The target is a dehydrogenase from Legionellaceae, possibly a single domain of the protein.

Target sequence: MILNITAEQFPDLTLNAIKSCQNIYQSIDFNFGEDADIAINKTSLEKFINQFKSIHSTHDKPIEGIITLGKMKNVSSDTIKLLLTTEDFVQMLDQKSFLKLIVTSNEIANFVLDNPKLRAKLDGIEPLVDAQKFENSCTARAIMKILLERGFIEPSSYTPGKELEIYKDIWLEPGKVASPEKIASYFCKYNLNVIGVEIRELSKSVRNKYSKDMVITSLYSLFKKEVPIRKKMTLTTLSEADFPEGITSLIIIKAGVLHTLLGKKRHGQFEVTDPWFGDKKIYSGFMDFLEKERKNLGVFFEISQGSQEIFRP

Starting binder sequence: DDEEDLEELFDKLREAGFSLKEASIVMMVAEKNIEKGRELFKKLKGMSEEEREEFLRELYQKLREDQQ

Folding the sequences together gives this model.
């Protein structure tokens, strides 16, 4: 059933109007499950947005309804696309809500990437250069930096929009953590191989407990299945030479979560970038990094050319 | 059991709407001292999302430096 917010309802609005808008917002059938769009048409949604705009302009702070839209789980992609084509609605979205809407589905991510106005809005979000823009896009941000430094993309392409392109190609599901298999497949586009090098093993009892109860523990088990582990090494068998020059992604197992750091060896130093906030830390070498971070490390990616020919003159 | 207490805290953080990033940083504290992790969770619940982001950025930098 379609619920319309009409202009006649505004004269009755008070501080309770925020609550009434939240109730009307919920009754626009964002909670109808698979067919949420059937109850909404463009005219009714435009009237709702115009009422939102009027309420927003008369209050000291943003309406919480905008924040609720950023958490829409049961709204169809067509409804989200309609909202994203409404200029006044987009202007009222805070940055975090906009980013959350983008990663709702493959369809929405592609819609934003293909829409010049929305792409420009996304690319304007760049206050911290190396910080990831989406909640779970740490690996995508790290990959984008690797592509830049290896010359596969121009500096002008080092943008949140490119991060989203990479992220949608590697995520397990829209908005979720990256898939190890898809990470490897992504690098294959550039004739690069990805091999995991295991630094630390979880005990059998810990793996069994976490695999039942935590998504990240399940992702760790999936990681070992989906990406070949060419080396099993301990900190006592690793050396400085085991990390070749260039950029290697590292995955840290912290209390059951996977998180990607970007490691780079240059001039005897080891620079580590953390995509969560874009911060960097310099270590005197790869082994210095391993010793200081040994409790947090599980695996790092060794990235190499897909085929290597040996010249024998 | 310490592992069960950590798992319970993680689930509560996620149920309260904390992102994976936010929850993970709290768990870095909780791994060393679960009661400090619980106190941090309570403190963060009282913050806006913007206040939370700034606080956790500074905390994460400190946690990384202190491991040196």
């Amino acid at each position: 059933m379609i619920l319309n917010i009409t202009a006649e309802q505004f004269p009755d609005l008070t501080l309770n109007a925020i609550k009434s808008c939240q109730n009307i917002y919920q009754s626009i059938d964002f909670n109808f499950g698979e067919d949420a769009d059937i109850a909404i048409n463009k005219t009714s949604l435009e009237k709702f947005i115009n009422q939102f705009k009027s309420i927003h302009s008369t209050h000291d702070k943003p309406i919480e309804g905008i924040i609720t839209l950023g958490k829409m789980k049961n709204v169809s992609s067509d409804t989200i696309k309609l909202l994203l084509t409404t200029e006044d609605f987009v202007q009222m979205l805070d940055q975090k809500s906009f980013l959350k809407l983008i990663v709702t589905s493959n369809e929405i991510a592609n819609f934003v990437l293909d829409n010049p106005k929305l792409r420009a809005k996304l690319d304007g979000i760049e206050p911290l250069v190396d910080a990831q823009k989406f909640e779970n896009s740490c690996t995508a941000r790290a990959i984008m930096k690797i592509l830049l430094e290896r010359g596969f993309i121009e500096p002008s392409s080092y943008t949140p929009g490119k991060e989203l392109e990479i992220y949608k190609d590697i995520w397990l599901e829209p908005g979720k953590v990256a898939s190890p298999e898809k990470i490897a497949s992504y690098f294959c586009k550039y004739n690069l191989n990805v091999i995991g090098v295991e630094i630390r093993e979880l005990s059998k009892s810990v793996r069994n407990k976490y695999s039942k109860d935590m998504v990240i523990t399940s992702l760790y088990s999936l990681f070992k299945k989906e990406v070949p582990i060419r080396k099993k090494m301990t900190l006592t068998t690793l050396s400085e030479a085991d990390f070749p020059e260039g950029i290697t992604s590292l995955i840290i197992i912290k209390a059951g979560v996977l998180h990607t750091l970007l490691g780079k060896k240059r001039h005897g130093q080891f620079e580590v970038t953390d995509p969560w906030f874009g911060d960097k830390k310099i270590y005197s070498g790869f082994m210095d990094f391993l010793e200081k971070e040994r409790k947090n490390l599980g695996v790092f990616f060794e990235i190499s050319q897909g085929s290597q020919e040996i010249f024998r003159p | 059991d310490d592992e069960e207490d950590l798992e319970e805290l993680f689930d509560k953080l996620r149920e309260a709407g904390f992102s994976l990033k936010e929850a993970s940083i709290v768990m870095m504290v909780a791994e060393k001292n679960i009661e400090k992790g619980r106190e941090l969770f309570k403190k963060l619940k009282g913050m806006s999302e913007e206040e939370r982001e700034e606080f956790l950025r500074e905390l994460y930098q400190k946690l990384r430096e202190d491991q040196q």

All structures and binding outcomes described here are computational predictions, and none comes from an assay.

## Variant 1: Leu56Ile

The Leu56Ile variant is predicted to bind the target less well than the starting design, which serves as the first reference. Leu56, in the binder's fourth helix, only grazes target Phe277, yet with isoleucine the binder has no reliable placement on the target. So small a contact hardly explains this. Isoleucine branches nearer the backbone, which may suit the helix or its packing less well.

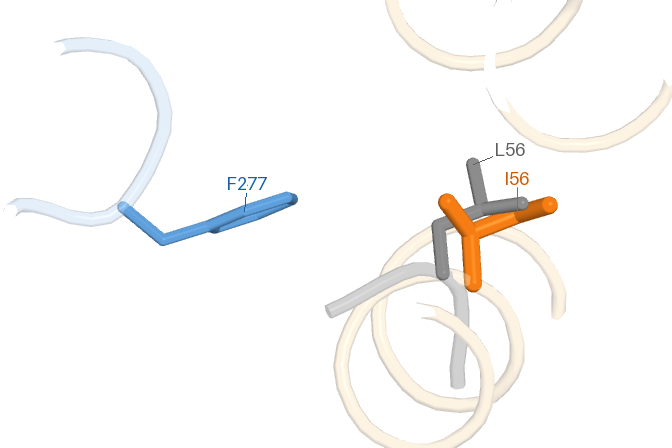
Leu56Ile beside target Phe277, with the old side chain in gray, the new one in orange and target residues in blue. Throughout, dashed lines are the polar contacts of just the one model drawn; the discussion ignores those that don't recur across predictions.

## Variant 2: Tyr60Val

With Tyr60Val, affinity will probably decrease. Tyr60, also in helix 4, hydrogen-bonds to target Asp274 and rests against that residue, Trp276 and Phe277. Valine has neither the hydroxyl nor the broad ring, and the variant yields no dependable complex. The site appears to favor a side chain that serves polar and aromatic neighbors at once.

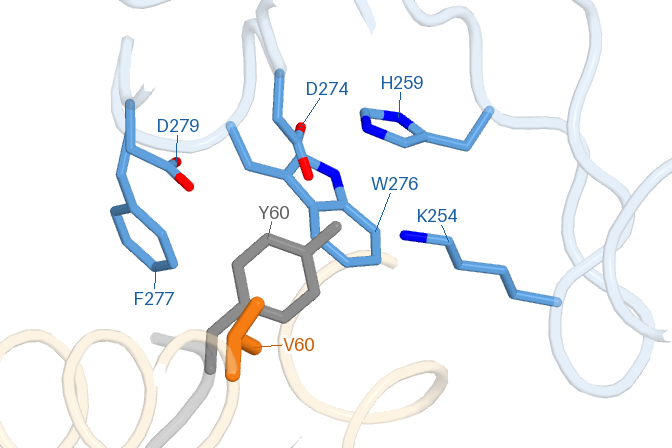
Tyr60Val among target residues including Asp274, Trp276 and Phe277.

## Variant 3: Leu20Arg + Lys21Asp + Arg64Lys + Gln68Glu

Compared with the reference, Leu20Arg + Lys21Asp + Arg64Lys + Gln68Glu is predicted to reduce affinity. In the reference's second helix, the backbone of Leu20 hydrogen-bonds to target Glu135, and Lys21 lies against target Trp276 and Phe277. Near the binder's C-terminus, Arg64 forms a salt bridge with target Glu293, and Gln68 touches target Lys292.

The variant's binding mode is uncertain. Aspartate lacks the long hydrocarbon stem that lysine can lay on aromatic rings, but any of the four edits could contribute.

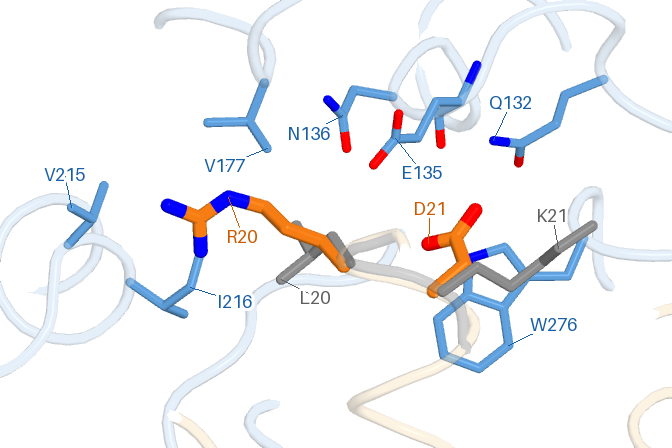
Leu20Arg and Lys21Asp near target Glu135, Asn136 and Trp276, with the variant overlaid on the reference pose.

## Variant 4: Leu20Phe + Glu22Gln + Ile25Arg + Leu56Glu

Should Leu20Phe + Glu22Gln + Ile25Arg + Leu56Glu be adopted, the target is expected to be held more weakly. Binder Ile25, in helix 2, sits against target Trp276 and Phe277, with binder Leu56 at the edge of the same patch. Both become charged, plausibly a poor match for these rings. The variant also enlarges Leu20 beside target Glu135 and neutralizes Glu22, which just brushes target Lys96. No clear pose emerges, and the effects cannot be separated.

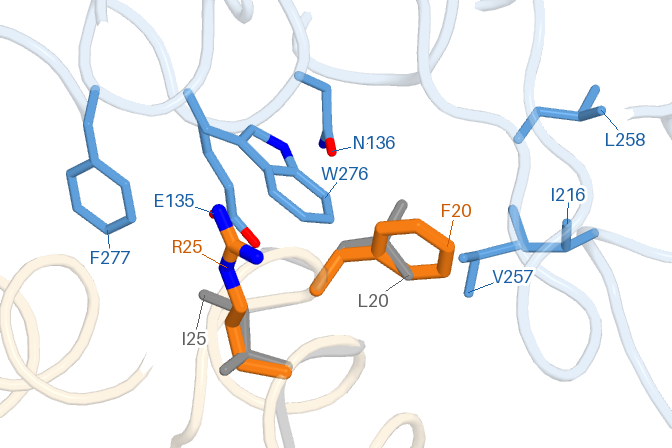
Leu20Phe and Ile25Arg near target Glu135, Val257, Trp276 and Phe277, superimposed on the reference pose.

## Variant 5: Glu22Leu + Arg57Val

For Glu22Leu + Arg57Val, the prediction is weakened binding relative to the reference. Binder Glu22 has only its marginal contact with target Lys96, whereas Arg57 reaches from helix 4 to lie against target Phe277. Valine is much shorter and less comfortable in a helix. That may be why the variant cannot be placed with confidence, although neither edit is tested alone.

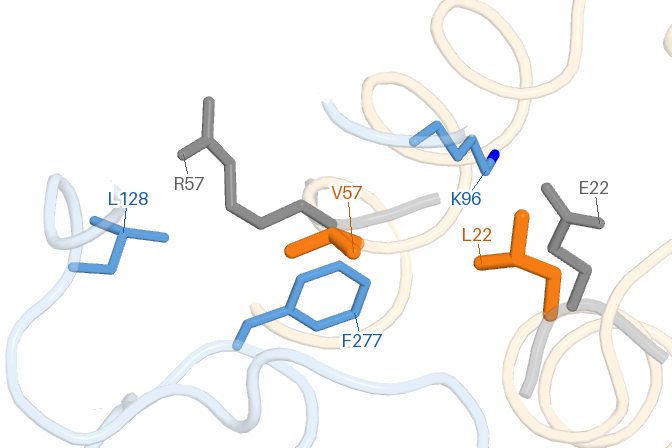
Arg57Val and Glu22Leu with target Lys96, Leu128 and Phe277, laid over the reference pose.

## Variant 6: Ser19Leu + Arg38Glu

The Ser19Leu + Arg38Glu variant is predicted to bind the target far better. Ser19, in the loop before helix 2, touches target Glu135. Leucine keeps that contact and extends to target Lys96, plausibly using the nonpolar stems of both charged residues. Position 38, in helix 3, makes no lasting target contact with either side chain.

Elsewhere, binder Lys21 gains a hydrogen bond to the backbone of target Trp276, while binder Ile25 loses touch with that residue. Leucine offers the more visible explanation, but the credit belongs to the pair. Both edits enter the new reference.

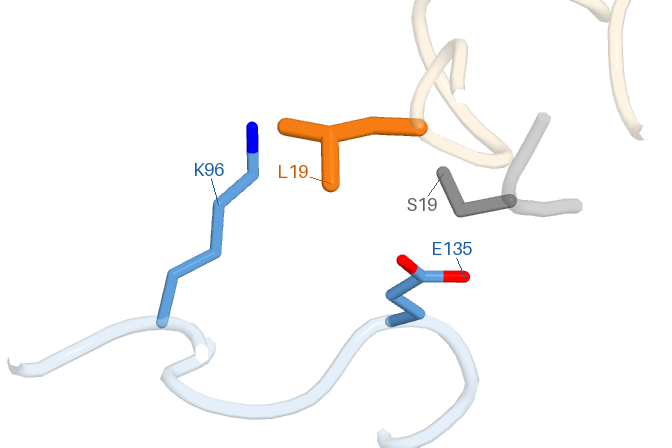
Ser19Leu with target Lys96 and Glu135.

## Variant 7: Met27Lys

With Met27Lys, affinity will probably fall sharply. Position 27, in helix 2, makes only glancing contact with target Gly256 as either methionine or lysine, but the binder's pose shifts. In this reference the new charge apparently finds no useful partner, though the local contacts do not explain so large a loss.

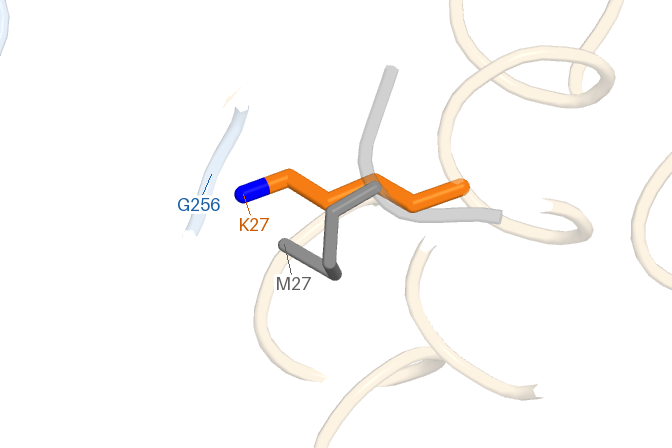
Met27Lys beside target Gly256.

## Variant 8: Gly17Trp + Lys21Ile

Against the reference, Gly17Trp + Lys21Ile is predicted to reduce affinity greatly. Binder Lys21 lies on target Trp276 and Phe277 and hydrogen-bonds to the Trp276 backbone, a combination that isoleucine's short, nonpolar side chain is unlikely to reproduce. Gly17 has no steady partner on the target, but its loop may need glycine's flexibility. Either change could account for the lack of a credible complex.

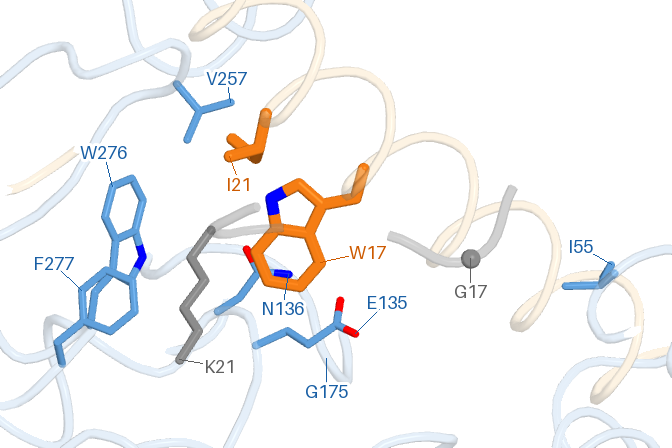
Gly17Trp and Lys21Ile near target Glu135, Trp276 and Phe277, overlaid on the reference pose.

## Variant 9: Glu49Gln

Should Glu49Gln be adopted, the target is expected to be held about as tightly as before. Glu49, in helix 4, touches target Lys96 and forms a salt bridge with it, whereas glutamine keeps no steady contact. The bridge therefore seems to add little, as is common when water competes for both charges. The reference retains Glu49.

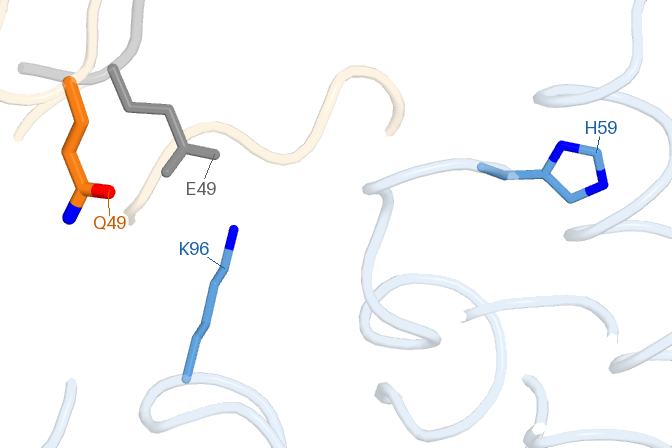
Glu49Gln with target His59 and Lys96.

## Variant 10: Arg64Lys

For Arg64Lys, the prediction is greatly weakened binding. In the current reference, Arg64 of helix 4 forms salt bridges with both Asp274 and Glu293 of the target. Lysine preserves the charge, yet the variant has no well-defined pose. Arginine's longer reach and broad guanidinium group probably let it span two carboxylates in a way that a single amino group cannot.

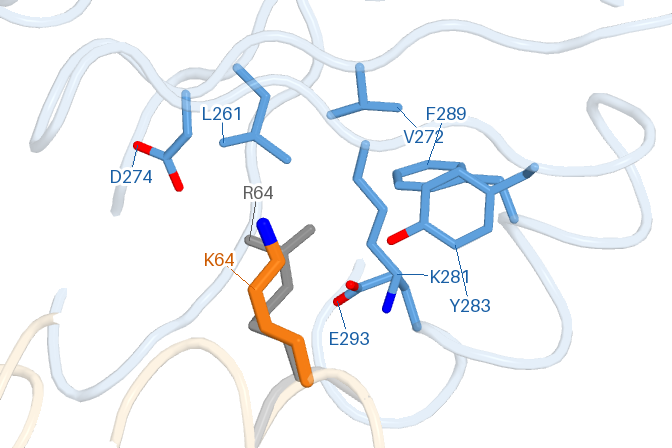
Arg64Lys near target Asp274, Tyr283 and Glu293, superimposed on the reference pose.

## Variant 11: Val29Ala

The Val29Ala variant is predicted to bind the target better. Neither side chain at this helix 2 position makes steady contact with the target, and the gains appear elsewhere. Binder Arg57 now touches target Asp279, Arg64 makes a backbone hydrogen bond with target Asn296, and Glu65 forms a salt bridge with target Lys281. Alanine is smaller and favors helices, so it may let the bundle settle in a way that presents helix 4 better. Ala29 is carried forward.

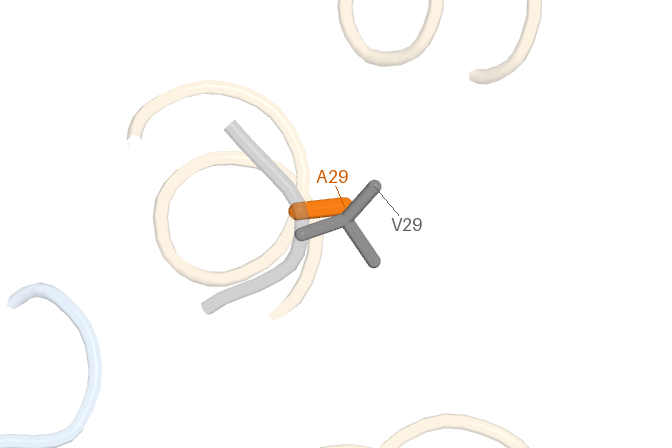
Val29Ala, with no target residue close enough to be drawn.

## Variant 12: Arg14Lys + Glu53Lys + Arg57Tyr + Asp66Ser

With Arg14Lys + Glu53Lys + Arg57Tyr + Asp66Ser, affinity will probably drop steeply. In the reference, Arg14 of helix 1 pairs with target Glu135. Binder Glu53 and Arg57 both lie against target Phe277, and Arg57 also forms a salt bridge with target Asp279. Asp66, in the binder's tail, scarcely meets target Lys295.

Tyrosine cannot keep the Asp279 salt bridge, and lysine at 14 may reach Glu135 less well. With four edits and no trustworthy pose, these remain possibilities.

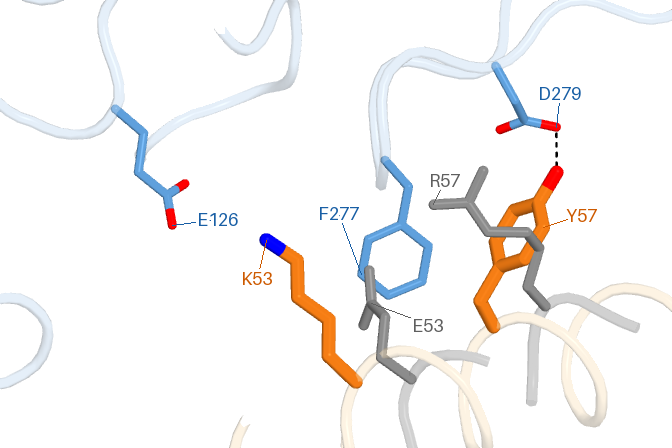
Arg57Tyr and Glu53Lys with target Glu126, Phe277 and Asp279.

## Variant 13: Glu3Gln + Ser24Ala + Met27Lys + Asn33Asp

Compared with the reference, Glu3Gln + Ser24Ala + Met27Lys + Asn33Asp is predicted to enhance affinity. Glu3, in helix 1, has no steady target contact, but glutamine touches and hydrogen-bonds to target Asp213, which would repel a glutamate. In helix 2, Ala24 keeps serine's contacts with target Val257 and Trp276 and adds Gly256, suggesting a snug fit for a methyl group. Binder loop position 33 stays free of lasting contacts.

Met27 touches target Tyr210 in this reference. Lys27 instead lies against target Gly256 and hydrogen-bonds to its backbone, despite the like charge of nearby target Lys254. Binder Phe10 also moves from target Tyr210 to Val257.

Met27Lys alone was strongly unfavorable in an earlier reference. Its new surroundings may let it find a partner, or the other edits may outweigh a remaining cost. All four are carried forward.

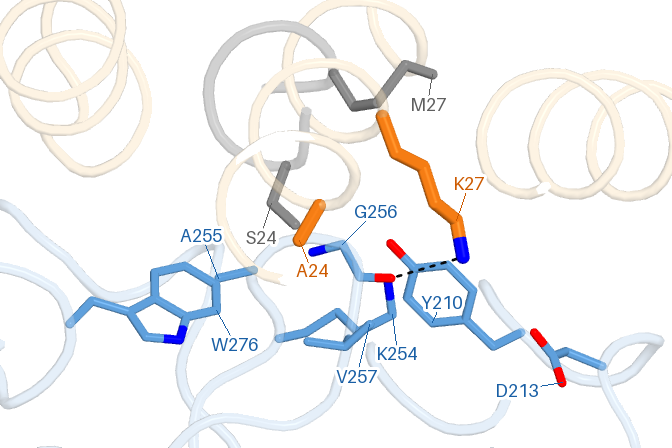
Ser24Ala and Met27Lys among target residues including Lys254, Gly256, Val257 and Trp276.

## Variant 14: Lys21Arg + Glu31Leu + Glu53Asp + Arg64Glu

Should Lys21Arg + Glu31Leu + Glu53Asp + Arg64Glu be adopted, the target is expected to be held far more weakly. Glu31, in helix 2, forms salt bridges with target Lys209 and Lys254 and a hydrogen bond with Tyr210, none of which leucine can make. Glutamate at binder position 64 would face the acidic Asp274 and Glu293 that arginine bridges. The edits at 21 and 53 keep their charges but change their reach toward target Phe277 and, for position 21, Trp276. The variant has no convincing pose. The charge reversal is a likely contributor, though it is not isolated.

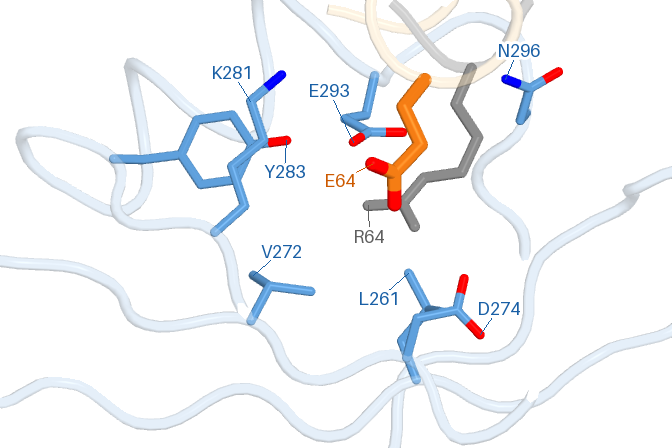
Arg64Glu near target Asp274, Glu293 and Asn296, laid over the reference pose.

## What the predictions favor

The best design is variant 13, which has a confidently modelled interface and is predicted to bind far better than the start. It carries Glu3Gln + Ser19Leu + Ser24Ala + Met27Lys + Val29Ala + Asn33Asp + Arg38Glu.

Final binder sequence: DDQEDLEELFDKLREAGFLLKEAAIVKMAAEKDIEKGEELFKKLKGMSEEEREEFLRELYQKLREDQQ

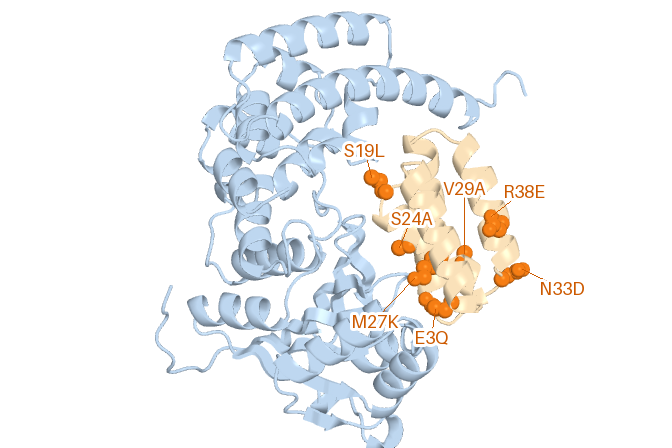
The final complex, with the target in pale blue, the binder in pale orange and side chains that differ from the start as orange spheres.

The predictions favor covering target Trp276 and Phe277 with long or nonpolar side chains from binder positions 21, 25, 53 and 57, together with a tyrosine at 60 that also hydrogen-bonds to target Asp274. Single edits support keeping Tyr60, Leu56 and especially Arg64, which bridges target Asp274 and Glu293. A small helix-forming residue is favored at binder position 29.

Less direct evidence favors binder Ala24 and Phe10 against the target's Gly256–Val257 loop, Leu19 beside target Lys96, and neutral Gln3 at target Asp213. The modelled rim pairs binder Arg14 with target Glu135, Arg57 with target Asp279, and Glu31 with target Lys209 and Lys254. The salt bridge from binder Glu49 appears dispensable.

The predictions argue against shortening the side chains around the aromatic pair, introducing charge at binder positions 25 and 56 together, or treating lysine as equivalent to Arg64. Lysine at binder position 27 is supported only in the company of the other final edits.